# Designing a nanobody for the RelE toxin: a greasy groove with an acidic rim

Our target is RelE, the toxin of an addiction module, here from Yersiniaceae. RelE toxins stop protein synthesis by cutting messenger RNA on the ribosome.

The site poses a mixed chemical problem. Part of it is nonpolar: V6, L14, M19, Y22, V23 and V26 offer greasy surface. Alongside lie the acids D27, E30, E31 and E33, which carry negative charge. A binder has to satisfy both without burying a charge that has no partner.

Target sequence: MYDVTVLPAAQKELRKLPMPLYVSLVDAIEELEFHGPALQDPQVRYVGNGMREVRVTTQDGLGRAFYFFMQGRRIYVVHILHKKTAKTPRQDLELAIERMKNIKRNEYERC

The binder is a nanobody, numbered sequentially along the chain shown rather than by an antibody scheme.

Starting nanobody: DVQLVESGGGLVQPGGSLRLSCAASESISRFRAMAWYRQGPGEQRELVAVIHTKFGSFYADSVKGRFTISRDNAKNMVYLLMSNLRPEDTAVYYCNRGSREPWGQGTQVTVSS

The predicted pose of the binder on its target:
């Protein structure tokens, strides 16, 4: 199993979702714990820079969680969004990448 | 393979209160989210409340301020405290670890004057 961390900022974003999307995304994040890299298309998409997104669909629209892998079977969920379109907005991708870089910088400094 | 058994339903007058219980066959401390759903006559099953170990409790707008979800990991129990009940709260109530099959039989709550 993998150790999944949802950043505090992502937890705030998760709490803003409509409840059906919240439950579906939490279920998908739990599947990341069991499957890790084995969780694949069509549920998962590679969005560049080592970043992936997992998607869920409900009657309230699309929920998306951006995540990346770290050494030692670790996964960080860095950004969550609710959008009606399949395309990832540039601003949301840039925010996810920024958060990923901050995490990697902190981990490097601890070593 | 976890068995969830709902109980505590019954007939109650409008404005009344009930506490629903959900007994698990094994430790629920492994489950991050536990939820209550309900299904009224001729309706689709709807999410009523969810409690998450990290993210706290969330409620449907229709029950916010009237219902309280809680969990007791030591007793392997999940509860739904329902107060100020209304006829539209009449439904079969289900406990679940997210939205996963299979569903239990549920517990009937009937609110009628």

In the starting model, the nanobody's F55 reaches V6, Q11, L14 and Y22 of the target, while F58 covers R15 and Y22. Its R32 pairs with E33 and its R97 with E30. L47 and V50 add nonpolar contact around M19, Y22 and V23.

All structures and binding verdicts here are computer predictions; nothing was measured at the bench. Each mutant is compared with the reference, meaning the best design so far, and replaces it only if it is predicted to bind better.

## 1. R32T and R100T

Our first mutant changes two arginines to threonine, R32T in CDR1 and R100T in CDR3, and predicted binding is weaker. The reference stays. Before the change, R32 forms a salt bridge with the target's E33, and R100 only grazes D27. Afterwards the model gives no pose we can trust at either position. Threonine is uncharged, so losing two positive charges beside acids is a plausible cause, but the pair can't be split.

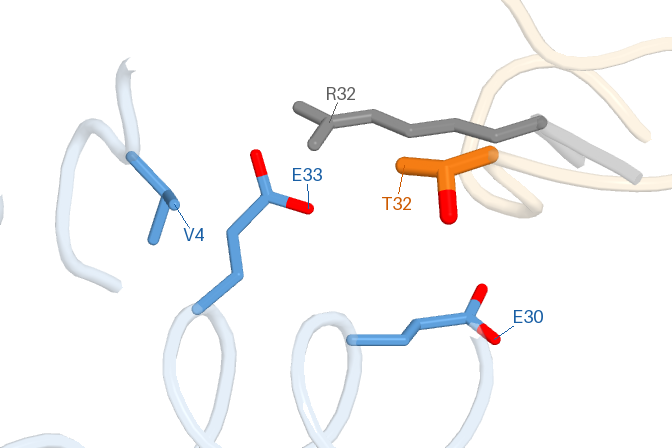
Close-up of R32T near the target's V4, E30 and E33, with the old side chain in gray, the new one in orange and target residues in blue. Throughout, dashed lines are the polar contacts of just the one model drawn; the description keeps to bonds found in a majority of the models.

## 2. H52N

Now a single CDR2 mutation, H52N. By the model, this mutant is less likely to bind, so the reference is unchanged. H52 rests against the target's V26 in the reference; the placement of N52 is too uncertain to read. One likely factor is polarity: asparagine's amide offers little to a nonpolar valine.

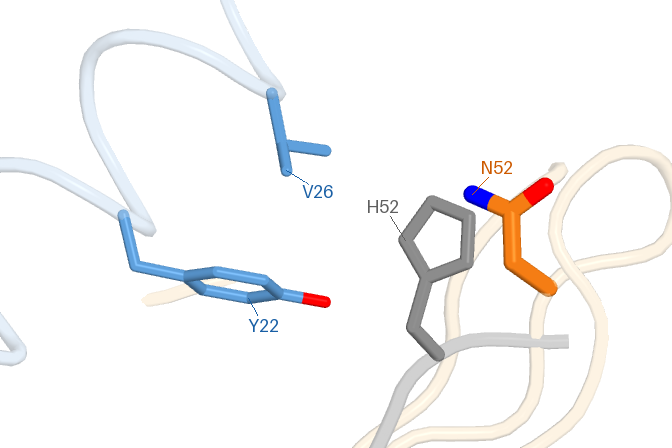
Close-up of H52N, with the target's Y22 and V26.

## 3. R100K

R100K swaps one positively charged side chain for another, and predicted affinity is essentially unchanged. We keep the reference. R100 has only a light touch on the target's D27 here, and K100 touches D27 and E31 just as lightly. The preserved charge probably explains why so little moves.

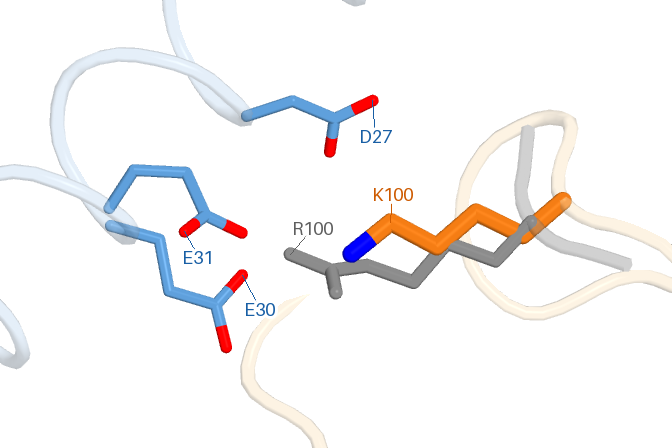
Close-up of R100K, with the target's D27, E30 and E31.

## 4. F55P and G98D

This mutant pairs F55P in CDR2 with G98D in CDR3. It is a poorer predicted binder and is set aside. In the reference, F55 packs against V6, Q11, L14 and Y22 of the target, and its backbone hydrogen-bonds to R15. G98 makes slight contact with V23. Neither new residue has a reliable modelled position. Proline is smaller than phenylalanine and would fill less of the greasy surface, while aspartate brings a negative charge to an acidic neighborhood. Either could contribute, and the test can't say which does.

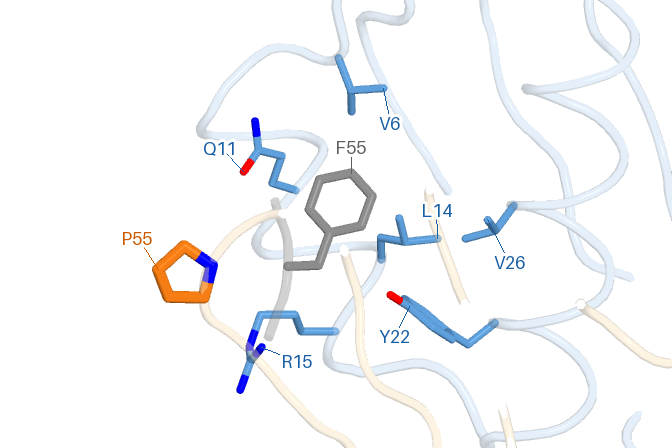
Close-up of F55P, laid onto the earlier design's pose, with the target's V6, Q11, L14, R15, Y22 and V26.

## 5. A33F and F58V

Here a ring arrives at one position and leaves another: A33F in CDR1, F58V in CDR2. The model sees no real difference in binding, and the reference stands. A33 barely meets the target's V26, whereas F33 packs against V23. At 58, phenylalanine covers R15 and Y22, and the smaller valine covers M19 and Y22. Nonpolar contact gained at one site may offset what is lost at the other.

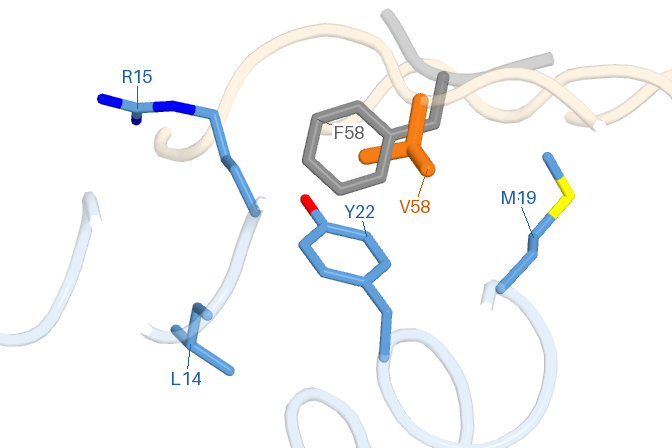
Close-up of F58V, with the target's L14, R15, M19 and Y22.

## 6. H52T and S57I

Two CDR2 mutations come together, H52T and S57I, and predicted binding is stronger. This mutant becomes the new reference. H52 sits on the target's V26; T52 sits on Y22 instead. Position 57 has no steady target contact before or after. Elsewhere, the binder's R32 now packs on I29, and backbone hydrogen bonds appear from F55 to Y22 and from S99 to D27. Threonine is small and partly nonpolar, which may suit the spot beside Y22, but the gain belongs to the pair.

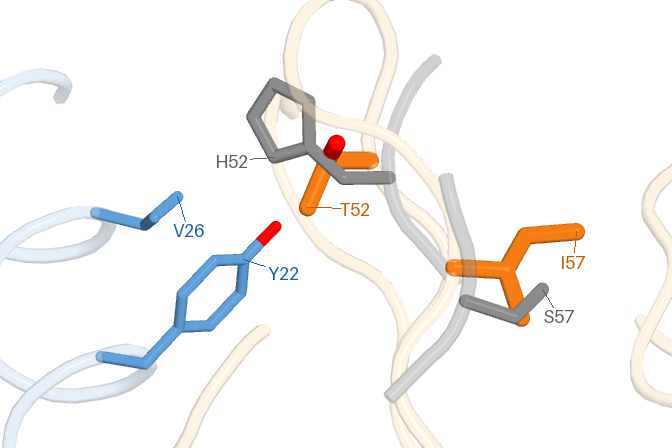
Close-up of H52T and S57I, with the target's Y22 and V26.

## 7. R30E and R100F

The next mutant carries R30E in CDR1 and R100F in CDR3. The predicted loss is large, and the reference remains. In the new reference, R100 is much busier than at the start: it forms salt bridges with the target's D27, E30 and E31 and hydrogen-bonds to the backbone of D27. The binder's R30 lightly touches the target's E30 and F34. No dependable pose emerges for the mutant. Together the mutations remove two positive charges and add a negative one near acids, a likely source of trouble, though their shares are unknown.

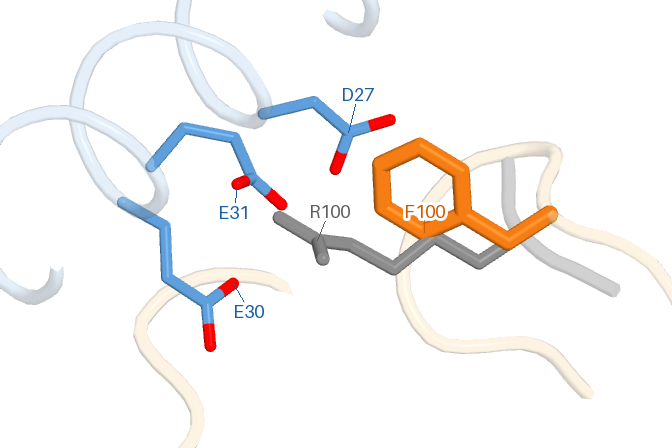
Close-up of R100F, laid onto the earlier design's pose, with the target's D27, E30 and E31.

## 8. R97D

R97D reverses a charge in CDR3, and predicted affinity falls sharply. The reference holds. R97 forms a salt bridge with the target's E30, and D97 can't be placed with confidence. Two negative side chains should repel each other, so an aspartate facing E30 is a reasonable explanation.

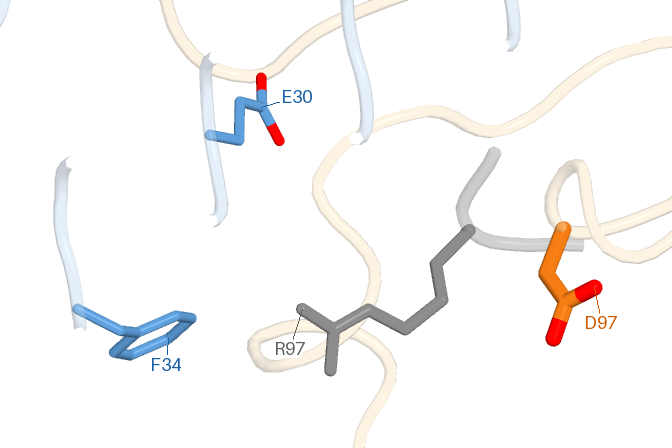
Close-up of R97D, with the target's E30 and F34.

## 9. R32F and S99G

With R32F in CDR1 and S99G in CDR3, the mutant is a far poorer predicted binder. We don't carry it forward. R32 packs on I29 and E30 of the target and pairs with E33; S99 offers D27 a backbone hydrogen bond. The contacts of the mutant can't be read reliably. Glycine also has a backbone, so the loss of the serine side chain doesn't obviously explain the drop, and this mutant alone can't apportion the blame.

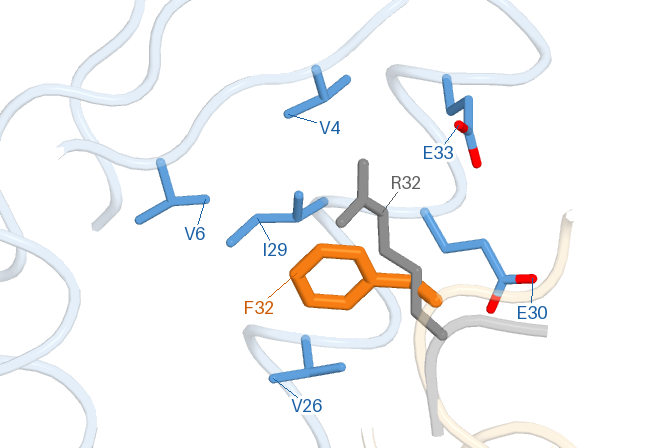
Close-up of R32F, with the target's V4, V6, V26, I29, E30 and E33.

## 10. R100G

R100G strips the side chain from position 100, and the model predicts a large loss of binding. The reference is kept. Everything R100 does through its side chain, the salt bridges to D27, E30 and E31 and the hydrogen bond to D27's backbone, is unavailable to glycine. Since this is the only mutation, the missing charged side chain is the natural suspect, even without a trustworthy pose for the mutant.

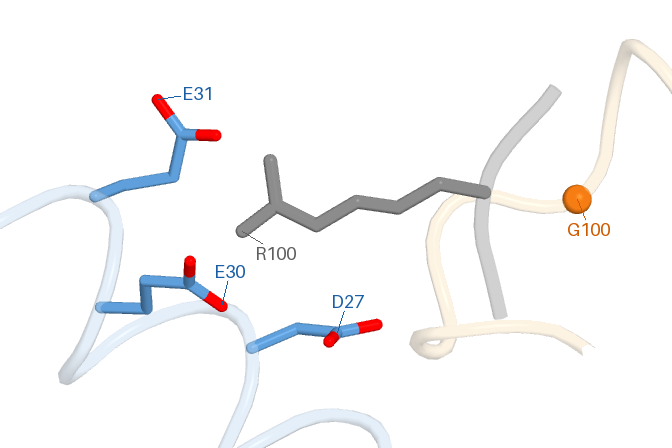
Close-up of R100G, laid onto the earlier design's pose, with the target's D27, E30 and E31.

## 11. R32F

Now R32F is tested by itself, and predicted binding stays about level. The reference doesn't change. F32 gives up the salt bridge with the target's E33 but packs on V26, I29, E30 and E33. F55 loses its backbone hydrogen bond to Y22, and F58 its contact with M19. Added nonpolar contact may make up for the lost charge. The result also throws light on mutant 9: R32F alone doesn't reproduce that large drop, so suspicion shifts to S99G, or to the two in combination.

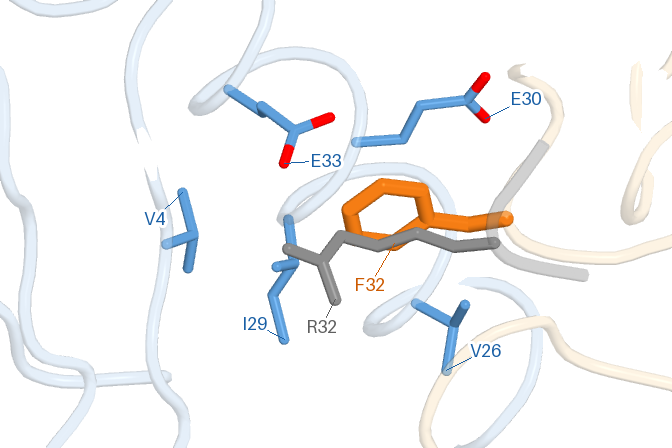
Close-up of R32F, with the target's V4, V26, I29, E30 and E33.

## 12. R100Y

R100Y puts a large aromatic side chain where the arginine was. This mutant is less likely to bind, by the model, and the reference stays put. R100's salt bridges with the target's D27, E30 and E31 have no equivalent in tyrosine, which is normally uncharged. Size and a polar group apparently don't replace positive charge here, although the mutant's own pose is too uncertain to inspect.

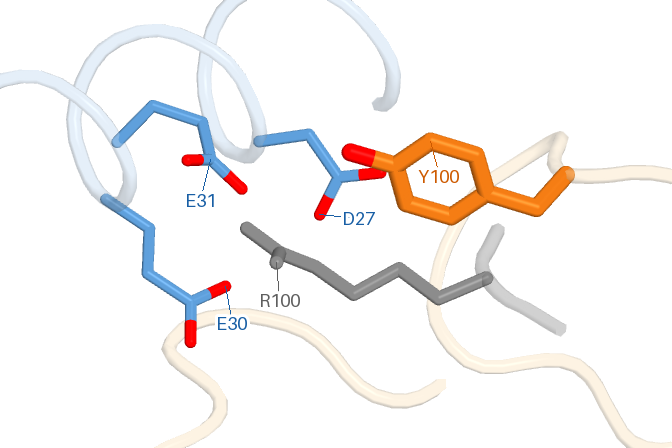
Close-up of R100Y, with the target's D27, E30 and E31.

## 13. R97W and R100P

Both CDR3 arginines change in this mutant, R97W and R100P, and it is predicted to bind far more weakly. The reference survives. In it, R97 pairs with the target's E30, while R100 pairs with D27, E30 and E31. Neither tryptophan nor proline carries a charge, so the acids probably lose their partners. With no reliable pose, the two contributions stay tangled.

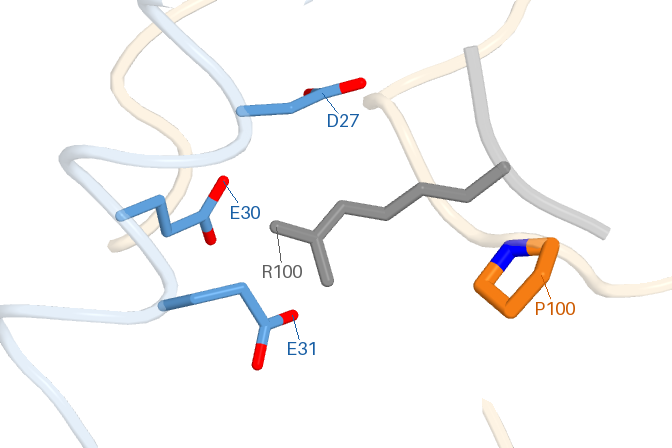
Close-up of R100P, laid onto the earlier design's pose, with the target's D27, E30 and E31.

## 14. G56Q and G98P

Two glycines are replaced, G56Q in CDR2 and G98P in CDR3. A large predicted loss follows, and the reference is retained. G56 only brushes the target's R15 and Y22, and G98 only brushes V23 and D27, so vanished contacts hardly account for the drop. The added bulk of the new side chains may be hard to fit, but the model offers no clear pose to check.

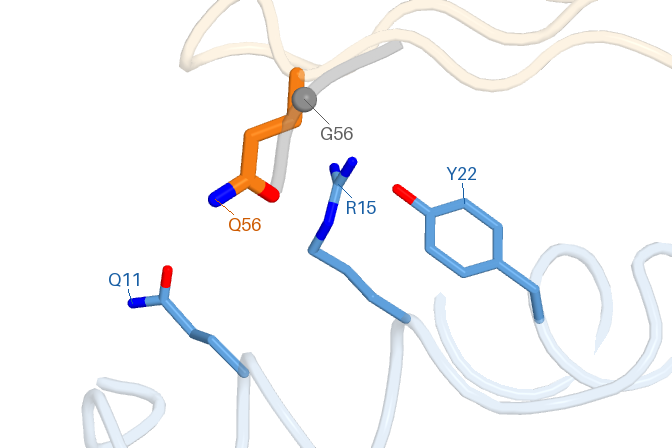
Close-up of G56Q, laid onto the earlier design's pose, with the target's Q11, R15 and Y22.

## 15. A33Q

A33Q lengthens a small CDR1 side chain and makes it polar. The mutant is a better predicted binder and becomes the reference. A33 packs on the target's V26 alone. Q33 packs on V23 and V26, hydrogen-bonds to the backbone of V23 and forms another hydrogen bond with D27. V50 gives up its contact with Y22 in exchange. Glutamine's reach and polarity plausibly drive the gain, as alanine's side chain can't hydrogen-bond.

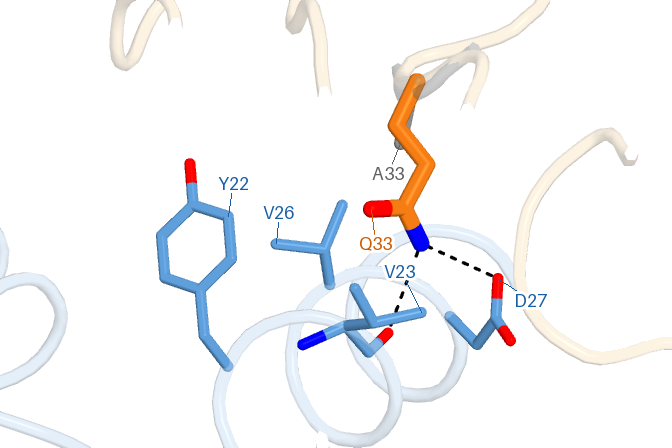
Close-up of A33Q, with the target's Y22, V23, V26 and D27.

## 16. T52N and F58P

In CDR2, T52N joins F58P, and predicted binding weakens. We return to the reference. T52 packs on the target's Y22, which N52 scarcely reaches. F58 covers R15, M19 and Y22; P58 keeps the last two and loses R15. Both changes thin out the contact, consistent with a modest role for each, but they aren't separated.

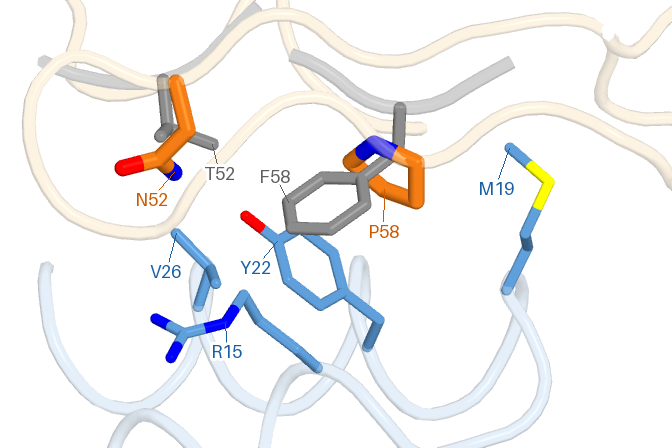
Close-up of F58P and T52N, with the target's R15, M19, Y22 and V26.

## 17. F58R

F58R replaces an aromatic ring with a long, charged side chain, and predicted affinity rises. This mutant is the new reference. F58 packs on the target's R15, M19 and Y22. R58 still packs on M19 and Y22, and it adds hydrogen bonds to the backbones of R15 and L17. Those bonds are the likely benefit, since phenylalanine's side chain has no polar group to make them.

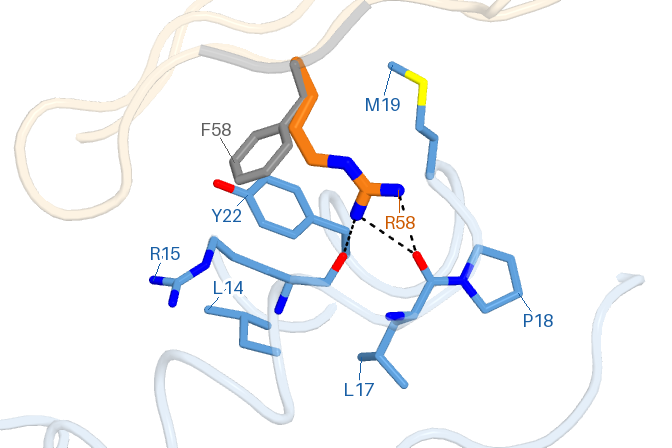
Close-up of F58R, with the target's L14, R15, L17, P18, M19 and Y22.

## 18. F55L

F55L trades one nonpolar side chain for a smaller one, with no clear change in predicted binding. The reference remains in place. F55 packs on V6, Q11, L14 and V26 of the target, with a backbone hydrogen bond to Y22; L55 packs on Q11 and Y22. Meanwhile R32 gains a backbone hydrogen bond to E30, and T52 gains a hydrogen bond to Y22 and contact with V26. Leucine keeps the nonpolar character, and these gains may cover the rest.

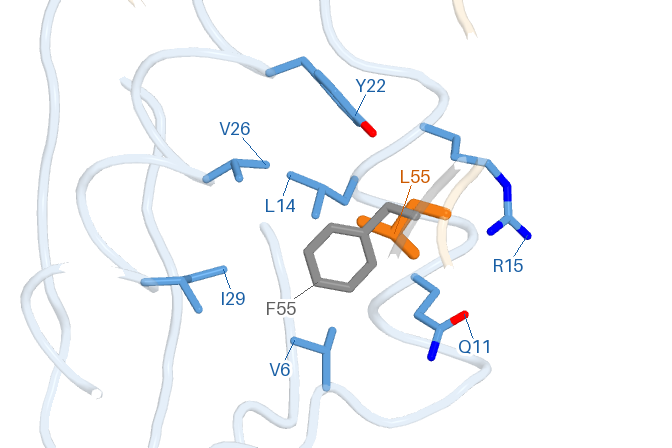
Close-up of F55L, with the target's V6, Q11, L14, R15, Y22, V26 and I29.

## 19. K54G

K54G removes a charged CDR2 side chain, yet the model rates binding about the same. The reference is not replaced. K54 forms a salt bridge with the target's E33 and hydrogen-bonds to V4's backbone; G54 merely touches Q11. L47 loses P20, and F55 loses V26 and its backbone bond to Y22. In return, R32 gains a backbone hydrogen bond to E30, and T52 reaches Y22 and V26. These gains may balance the losses, though the contacts alone wouldn't have told us so.

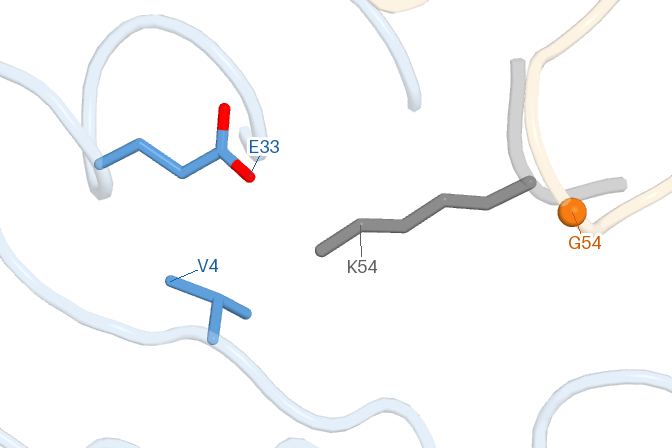
Close-up of K54G, with the target's V4 and E33.

## What this target wants from a binder

The best design overall is mutant 17, which carries H52T, S57I, A33Q and F58R. It is predicted to bind far better than the starting nanobody, with moderate confidence in its modelled interface.

Final nanobody: DVQLVESGGGLVQPGGSLRLSCAASESISRFRQMAWYRQGPGEQRELVAVITTKFGIRYADSVKGRFTISRDNAKNMVYLLMSNLRPEDTAVYYCNRGSREPWGQGTQVTVSS

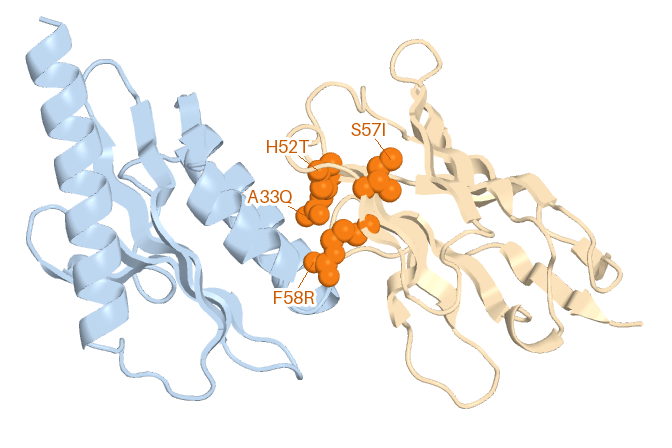
The whole final complex, with the target in pale blue, the binder in pale orange and the side chains that differ from the start as orange spheres.

The predictions favor positive charge in CDR3, facing the target's acids. At 97, arginine pairs with E30, and reversing its charge is costly. At 100, arginine serves D27, E30 and E31; glycine and tyrosine each fare worse alone. Lysine matches it, but only in the starting design, where R100 makes little contact.

Along the greasy groove, polar reach pays when nonpolar contact is kept. Glutamine at 33 and arginine at 58 both hydrogen-bond to the target's backbone while still packing on its nonpolar side chains. Position 55 suits a nonpolar side chain, phenylalanine or leucine. At 52, threonine appears in the improved pair with S57I, while asparagine does poorly alone and in company.

Some contacts look more replaceable than they appear. Phenylalanine can stand in for R32, and K54 can become glycine, with little predicted change. L47 and V50 pack around M19 and V23 but are never varied, so their importance is untested.

What should we avoid? Chiefly, negative or uncharged side chains in place of the CDR3 arginines. Caution also seems wise at G56, G98 and S99, where changes appear only in losing pairs and the blame is unresolved.